The target was a thioredoxin domain-containing protein from Acidithiobacillaceae, possibly a single domain of it, with the sequence: MVQKVSELGFWQRMSESRDWVILFFSSAGCASCKHWRRLLSEYERQRSDLVVWEVDAGIDMGLTREFEVYHLPALFLFRDGRYQRPIQVEARLPALDAWLKAREQWPAEELP

The starting binder was a nanobody (VHH) with the sequence: ELQLVESGGGLVQAGGSLTVSCAASGDTSYVNIYGWSRQAPGKERELVAEISIGGNKWYADTVKGRFTISRDNAKNTLYLQMNSLKPEDTAMYYCAAHSFKWGLATAHWGQGTQVTVSG

The target site combined helical residues (Trp11, Gln12, Met14, Ser15, Arg65, Glu66, Phe67), strand residues (Phe78, Arg82, Tyr83) and loop residues (Ser6 to Gly9, Asp80, Gly81, Leu111). All structures and binding effects described here were computed rather than measured. Numbering runs sequentially along each chain instead of following an antibody scheme. Every substitution was made in the binder, on the best sequence so far, termed the working design.

The first variant combined Glu50→Thr in CDR2 with His98→Leu in CDR3, and predicted affinity fell. It removed a negative charge and replaced a polar ring with an aliphatic side chain. Neither it nor the starting nanobody could be placed reliably on the target, so no contact explained the decline.

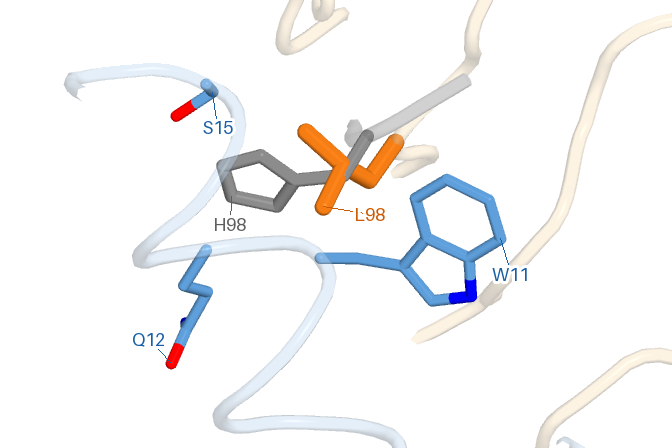
Binder His98→Leu beside target Trp11, Gln12 and Ser15, with the old side chain gray, the new one orange and target residues blue. Dashes in these pictures mark polar contacts in a single prediction; a bond that most other predictions lack is treated as absent in the text.

Ile33→Thr in CDR1 with Ala105→Pro in CDR3 also gave a poorer predicted binder. Proline restricts a loop and removes a backbone hydrogen-bond donor, but the binding geometry was too uncertain to show whether this mattered.

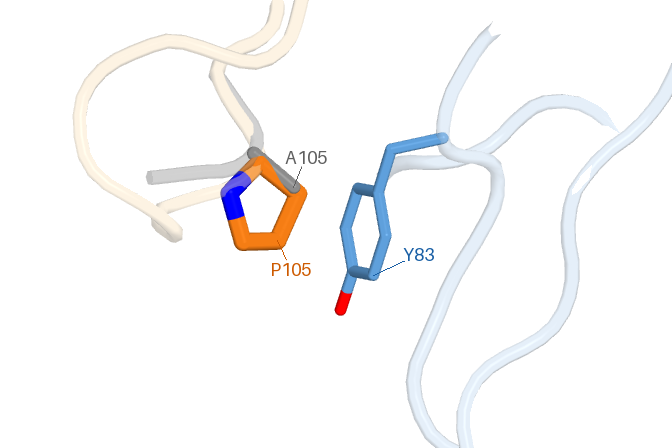
Ala105→Pro near target Tyr83, with the old binder overlaid on the new pose.

Asn32→Asp and Ile33→Glu together reduced predicted binding. They put adjacent negative charges into CDR1, although without a dependable model of the complex the cause remained open.

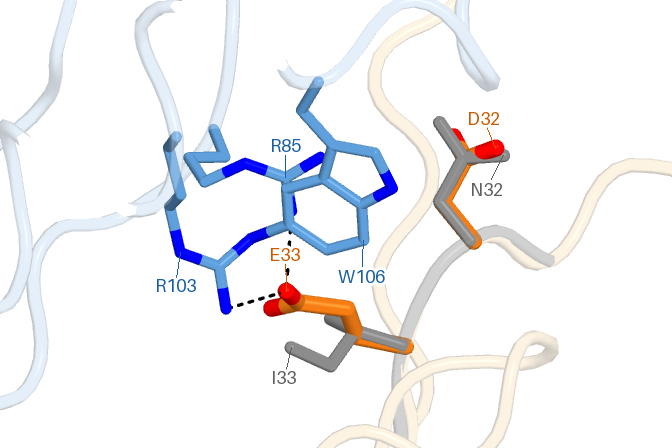
Asn32→Asp and Ile33→Glu with target Arg85, Arg103 and Trp106, the old binder overlaid on the new pose.

With Glu50→Phe and Gly103→Tyr, predicted affinity again decreased. Aromatic rings offer broad packing surfaces, yet adding them to CDR2 and CDR3 produced no well-defined interface.

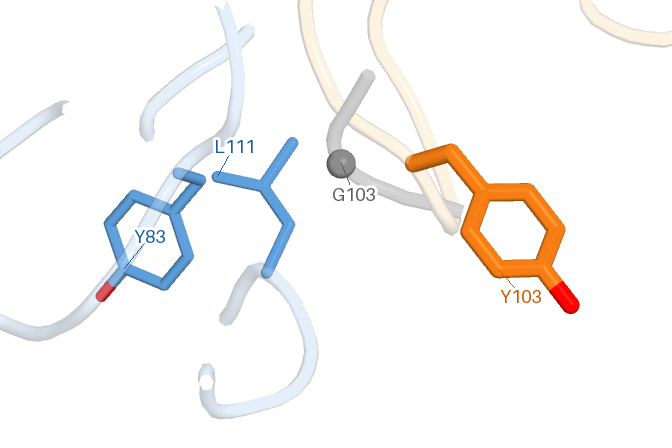
Gly103→Tyr beside target Tyr83 and Leu111.

Another aromatic pair, Ile33→Tyr and Glu50→Trp, was predicted to be harmful. Both side chains grew, but the nanobody's placement stayed unresolved and the loss could not be traced to either.

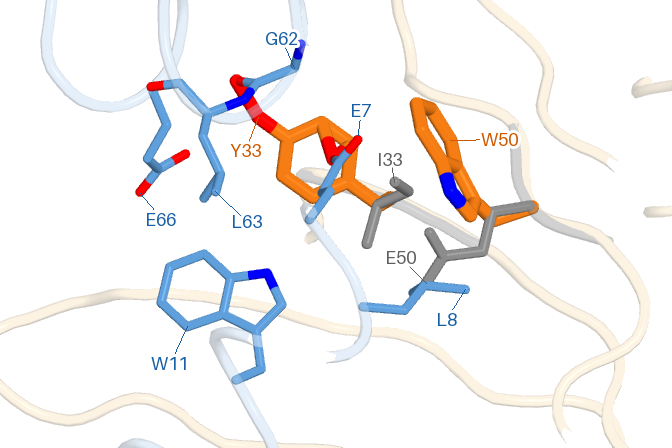
Ile33→Tyr and Glu50→Trp near target Leu8, Trp11 and Glu66, the old binder overlaid on the new pose.

Within CDR3, His98→Asn plus Gly103→Trp lowered predicted affinity. One position lost a ring while the other traded glycine's flexibility for bulk; again there were no trustworthy contacts to interpret.

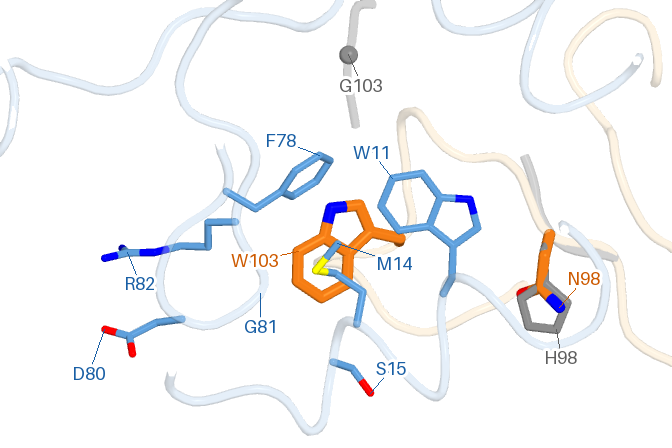
His98→Asn and Gly103→Trp near target Trp11, Met14, Phe78 and Arg82, the old binder overlaid on the new pose.

The variant carrying Ser52→Tyr and Trp102→Ser was a poorer predicted binder. It added an aromatic side chain to CDR2 and took one from CDR3, without settling into a credible orientation.

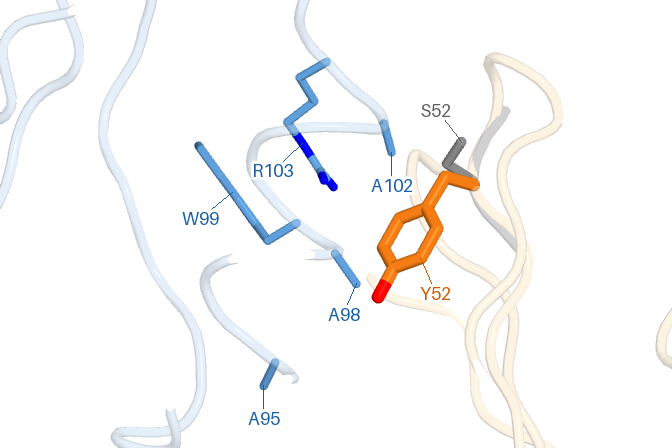
Ser52→Tyr near target Ala95, Trp99 and Arg103, the old binder overlaid on the new pose.

Gly103→Asn, made alone, reduced predicted binding. Glycine may have allowed a loop shape that other residues disfavor, though the complex was too uncertain to confirm this. The starting sequence remained the working design.

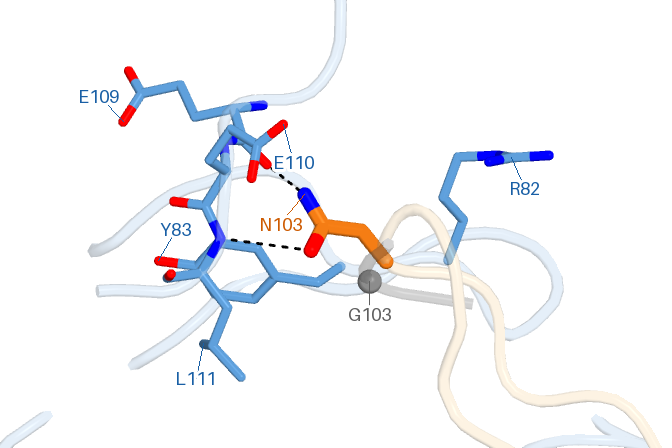
Gly103→Asn with target Arg82, Tyr83 and Glu109 to Leu111.

Ala107→Ser in CDR3 raised predicted affinity sharply, and this variant became the working design. The nanobody now took a well-defined position, with the new hydroxyl hydrogen-bonded to target Ser15. Because the substitution stood alone, the gain belonged to it, plausibly because a small polar partner for this helical serine helped to fix CDR3 in place.

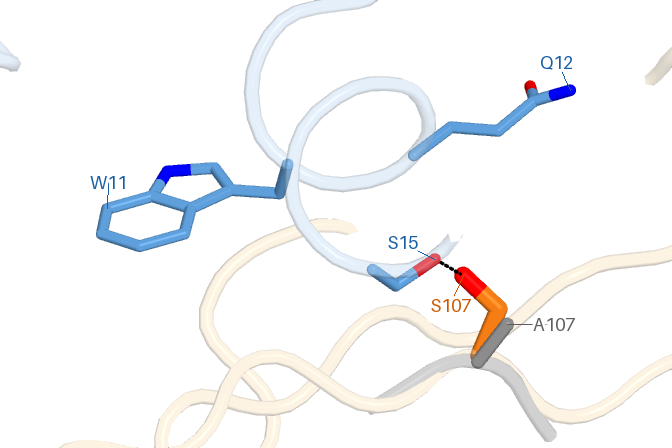
Ala107→Ser beside target Trp11, Gln12 and Ser15.

Asn32→Arg in CDR1 and Gly54→Asp in CDR2 improved predicted binding, and both were carried forward. Asn32 had only grazed target Trp11 and Glu66, whereas Arg32 lay against the tryptophan and formed a salt bridge with the glutamate. Position 54, previously without a stable partner, gained a salt bridge to target Arg65.

Elsewhere, binder Ile33 met target Leu8 and binder Phe100 met target Glu66, while binder Leu47 and Trp58 left target Leu8 and Glu7, respectively. Complementing two neighboring, opposite charges probably explained the gain, although the share of each substitution was unknown.

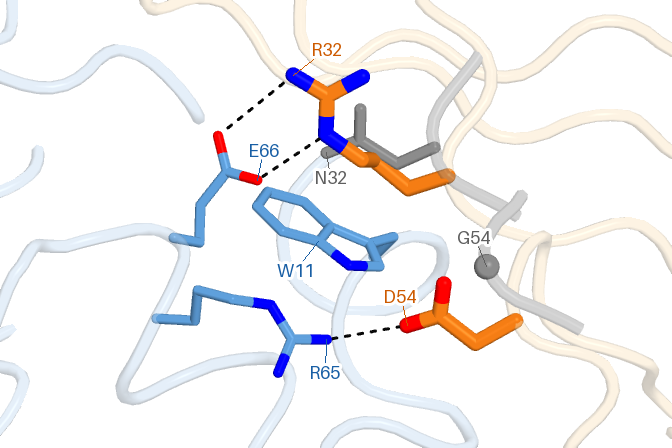
Asn32→Arg and Gly54→Asp with target Trp11, Arg65 and Glu66.

When Arg32→Gln was combined with Gly103→Asn, predicted affinity fell steeply. The neutral glutamine still rested on target Trp11 but lacked the salt bridge to Glu66. Asn103 kept the main-chain hydrogen bond with target Tyr83 and added packing against Tyr83 and Leu111, while binder Phe100 lost target Glu66 and Leu111. The new contacts apparently could not compensate for those surrendered.

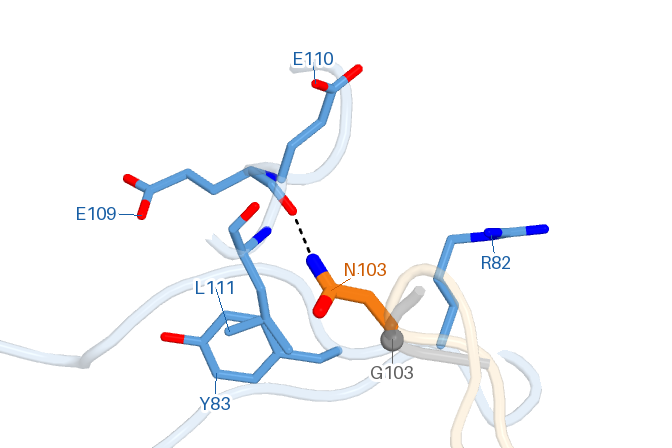
Gly103→Asn near target Arg82, Tyr83 and Glu109 to Leu111.

Phe100→Leu with Gly103→Asn gave a much poorer predicted binder. Phe100 had nestled among target Trp11, Glu66, Phe67, Phe78 and Leu111, of which leucine retained only Trp11 and Leu111. Asn103 added hydrogen bonds to the target backbone at Tyr83 and Glu109. Leucine probably underfilled this largely aromatic pocket, but Asn103, already unfavorable alone, may have shared responsibility.

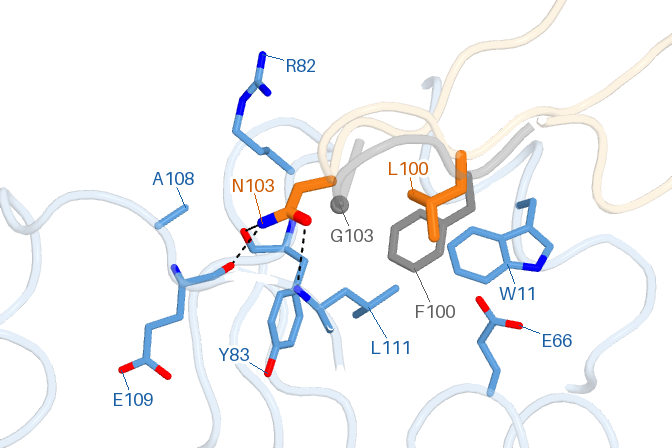
Phe100→Leu and Gly103→Asn near target Trp11, Glu66, Tyr83, Glu109 and Leu111.

Arg32→Gly together with Ala105→Val was predicted to be very harmful, and the complex could no longer be modelled reliably. Glycine removed the side chain that had engaged target Trp11 and Glu66. Ala105 had sat against target Met14 and Ser15, its backbone bonded to that of Gly81, where a branched valine might fit less well. Either change could have unsettled the interface.

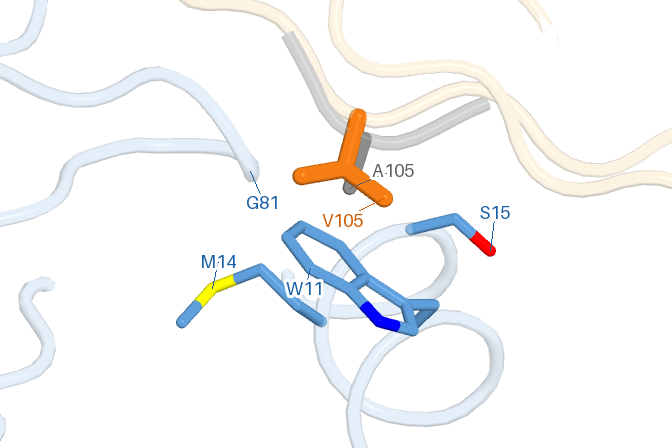
Ala105→Val with target Trp11, Met14, Ser15 and Gly81.

With Ile33→Val in CDR1 and Trp58→Gln in CDR2, predicted affinity increased, and both entered the working design. Each smaller residue stayed against target Leu8, while position 33 gave up its contact with target Trp11. Less bulk around Leu8 may have eased the fit, but the contacts themselves did not explain the improvement.

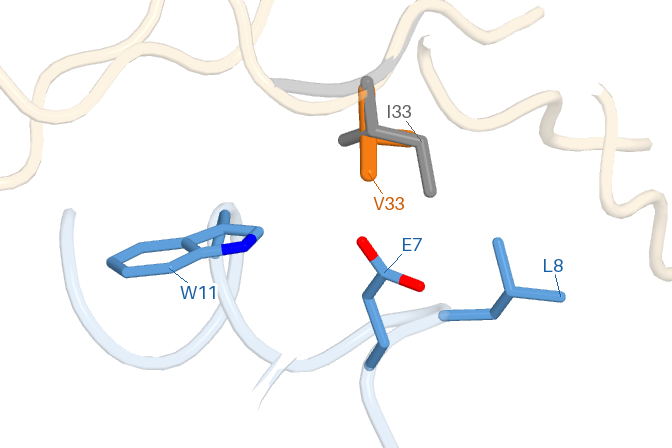
Ile33→Val beside target Glu7, Leu8 and Trp11.

Phe100→His and Ala105→Val greatly reduced predicted binding. Histidine kept target Trp11 and Leu111 and hydrogen-bonded to Glu66, but no longer reached Phe67 or Phe78. Val105 preserved alanine's contacts and also touched target Trp11. Nearby, binder Arg32 lost its packing against that tryptophan, binder Val33 moved onto it from target Leu8, and binder Leu47 regained Leu8. A polar ring in a hydrophobic pocket, crowding around Trp11, or both could have accounted for the result.

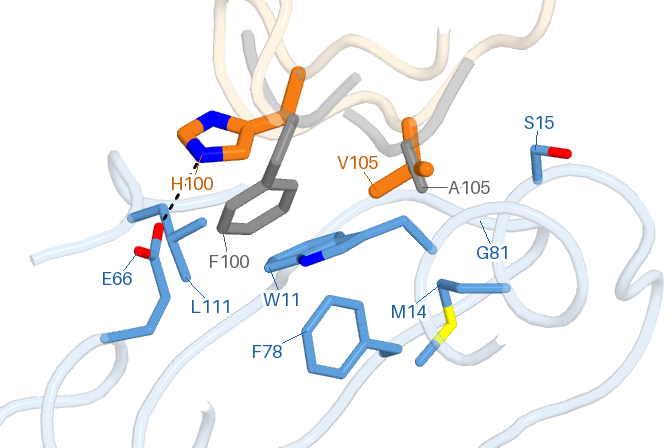
Phe100→His and Ala105→Val near target Trp11, Met14, Ser15, Glu66, Phe78 and Leu111.

After Arg32→Tyr and Gln58→Ile, predicted affinity decreased markedly. Tyrosine contacted target Trp11 and Glu66 but offered the glutamate a hydrogen bond in place of a salt bridge. Ile58 reached target Glu7 as well as Leu8. Meanwhile, binder Val33 lost target Leu8, and binder Phe100 lost target Glu66 and Phe67. The pattern again suggested a need for positive charge at position 32, without excluding a cost from Ile58.

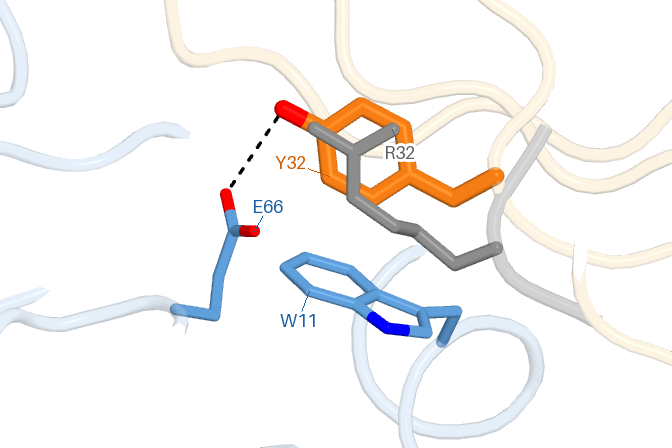
Arg32→Tyr beside target Trp11 and Glu66.

Gln58→Lys left predicted binding essentially unchanged, and the working design kept glutamine. Both side chains leaned on target Leu8, presumably through their methylene groups, so the terminal charge seemed to matter little.

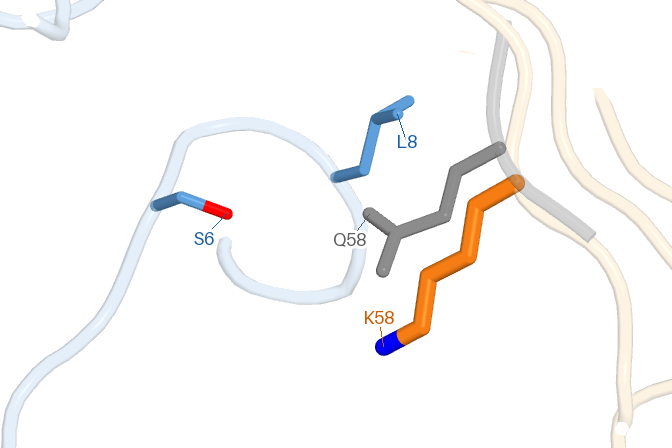
Gln58→Lys with target Ser6 and Leu8.

Gly103→Asn paired with Leu104→Arg made a poorer predicted binder. Asn103 retained the main-chain bond to target Tyr83, packed against Tyr83, Glu110 and Leu111, and bonded to the backbone of Glu109. Arg104 lay against target Arg82, as leucine had, and added a bond to the backbone of Asp80. However, binder Trp102 lost its backbone hydrogen bond to target Arg82, and binder Phe100 lost target Phe67. A shifted loop or the proximity of two positive charges may have outweighed the additions.

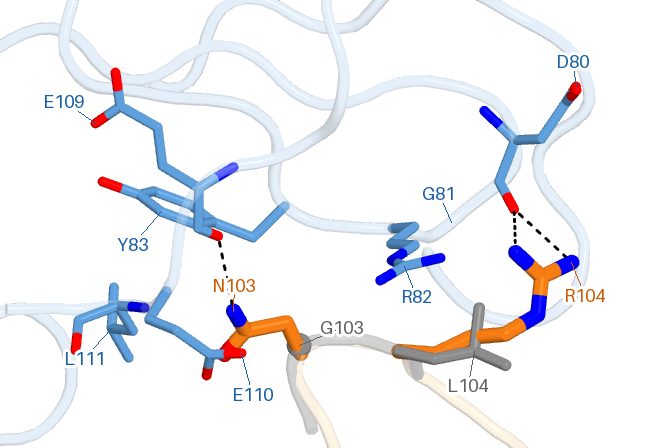
Gly103→Asn and Leu104→Arg with target Asp80 to Tyr83 and Glu109 to Leu111.

The best design overall therefore carried Asn32→Arg, Ile33→Val, Gly54→Asp, Trp58→Gln and Ala107→Ser. It was a far better predicted binder than the starting nanobody, with a confidently modelled interface and the sequence: ELQLVESGGGLVQAGGSLTVSCAASGDTSYVRVYGWSRQAPGKERELVAEISIDGNKQYADTVKGRFTISRDNAKNTLYLQMNSLKPEDTAMYYCAAHSFKWGLATSHWGQGTQVTVSG

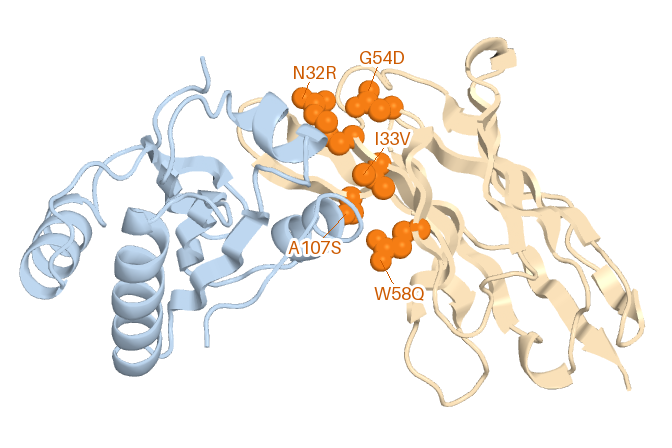
The whole final complex, with the target pale blue, the binder pale orange and side chains that differ from the start as orange spheres.

Against this target, the predictions favored an interface built mainly on CDR3. The clearest preference was for a small hydroxyl side chain at binder position 107, facing target Ser15. Phenylalanine at 100 appeared to suit the pocket of target Trp11, Phe67, Phe78 and Leu111, while the backbones of binder Trp102, Gly103 and Ala105 bonded to target Arg82, Tyr83 and Gly81, respectively. Binder Leu104 rested on target Arg82, and binder His98 and framework Trp109 on target Gln12. Around this core, the predictions favored complementary charges, with binder Arg32 opposite target Glu66 and binder Asp54 opposite target Arg65. Binder Val33, Glu50 and either glutamine or lysine at 58 surrounded target Leu8, with Glu50 also bonding to the backbone of target Gly9.

The predictions disfavored variants with a neutral residue in place of Arg32, leucine or histidine at 100, or valine or proline at 105, although each of these was tested only alongside another substitution. Every variant that replaced Gly103 also fared worse, even when the new side chain reached more of the target. Preserving the aromatic packing, charge pairs and backbone bonds thus appeared to serve predicted affinity better than adding contacts at their expense.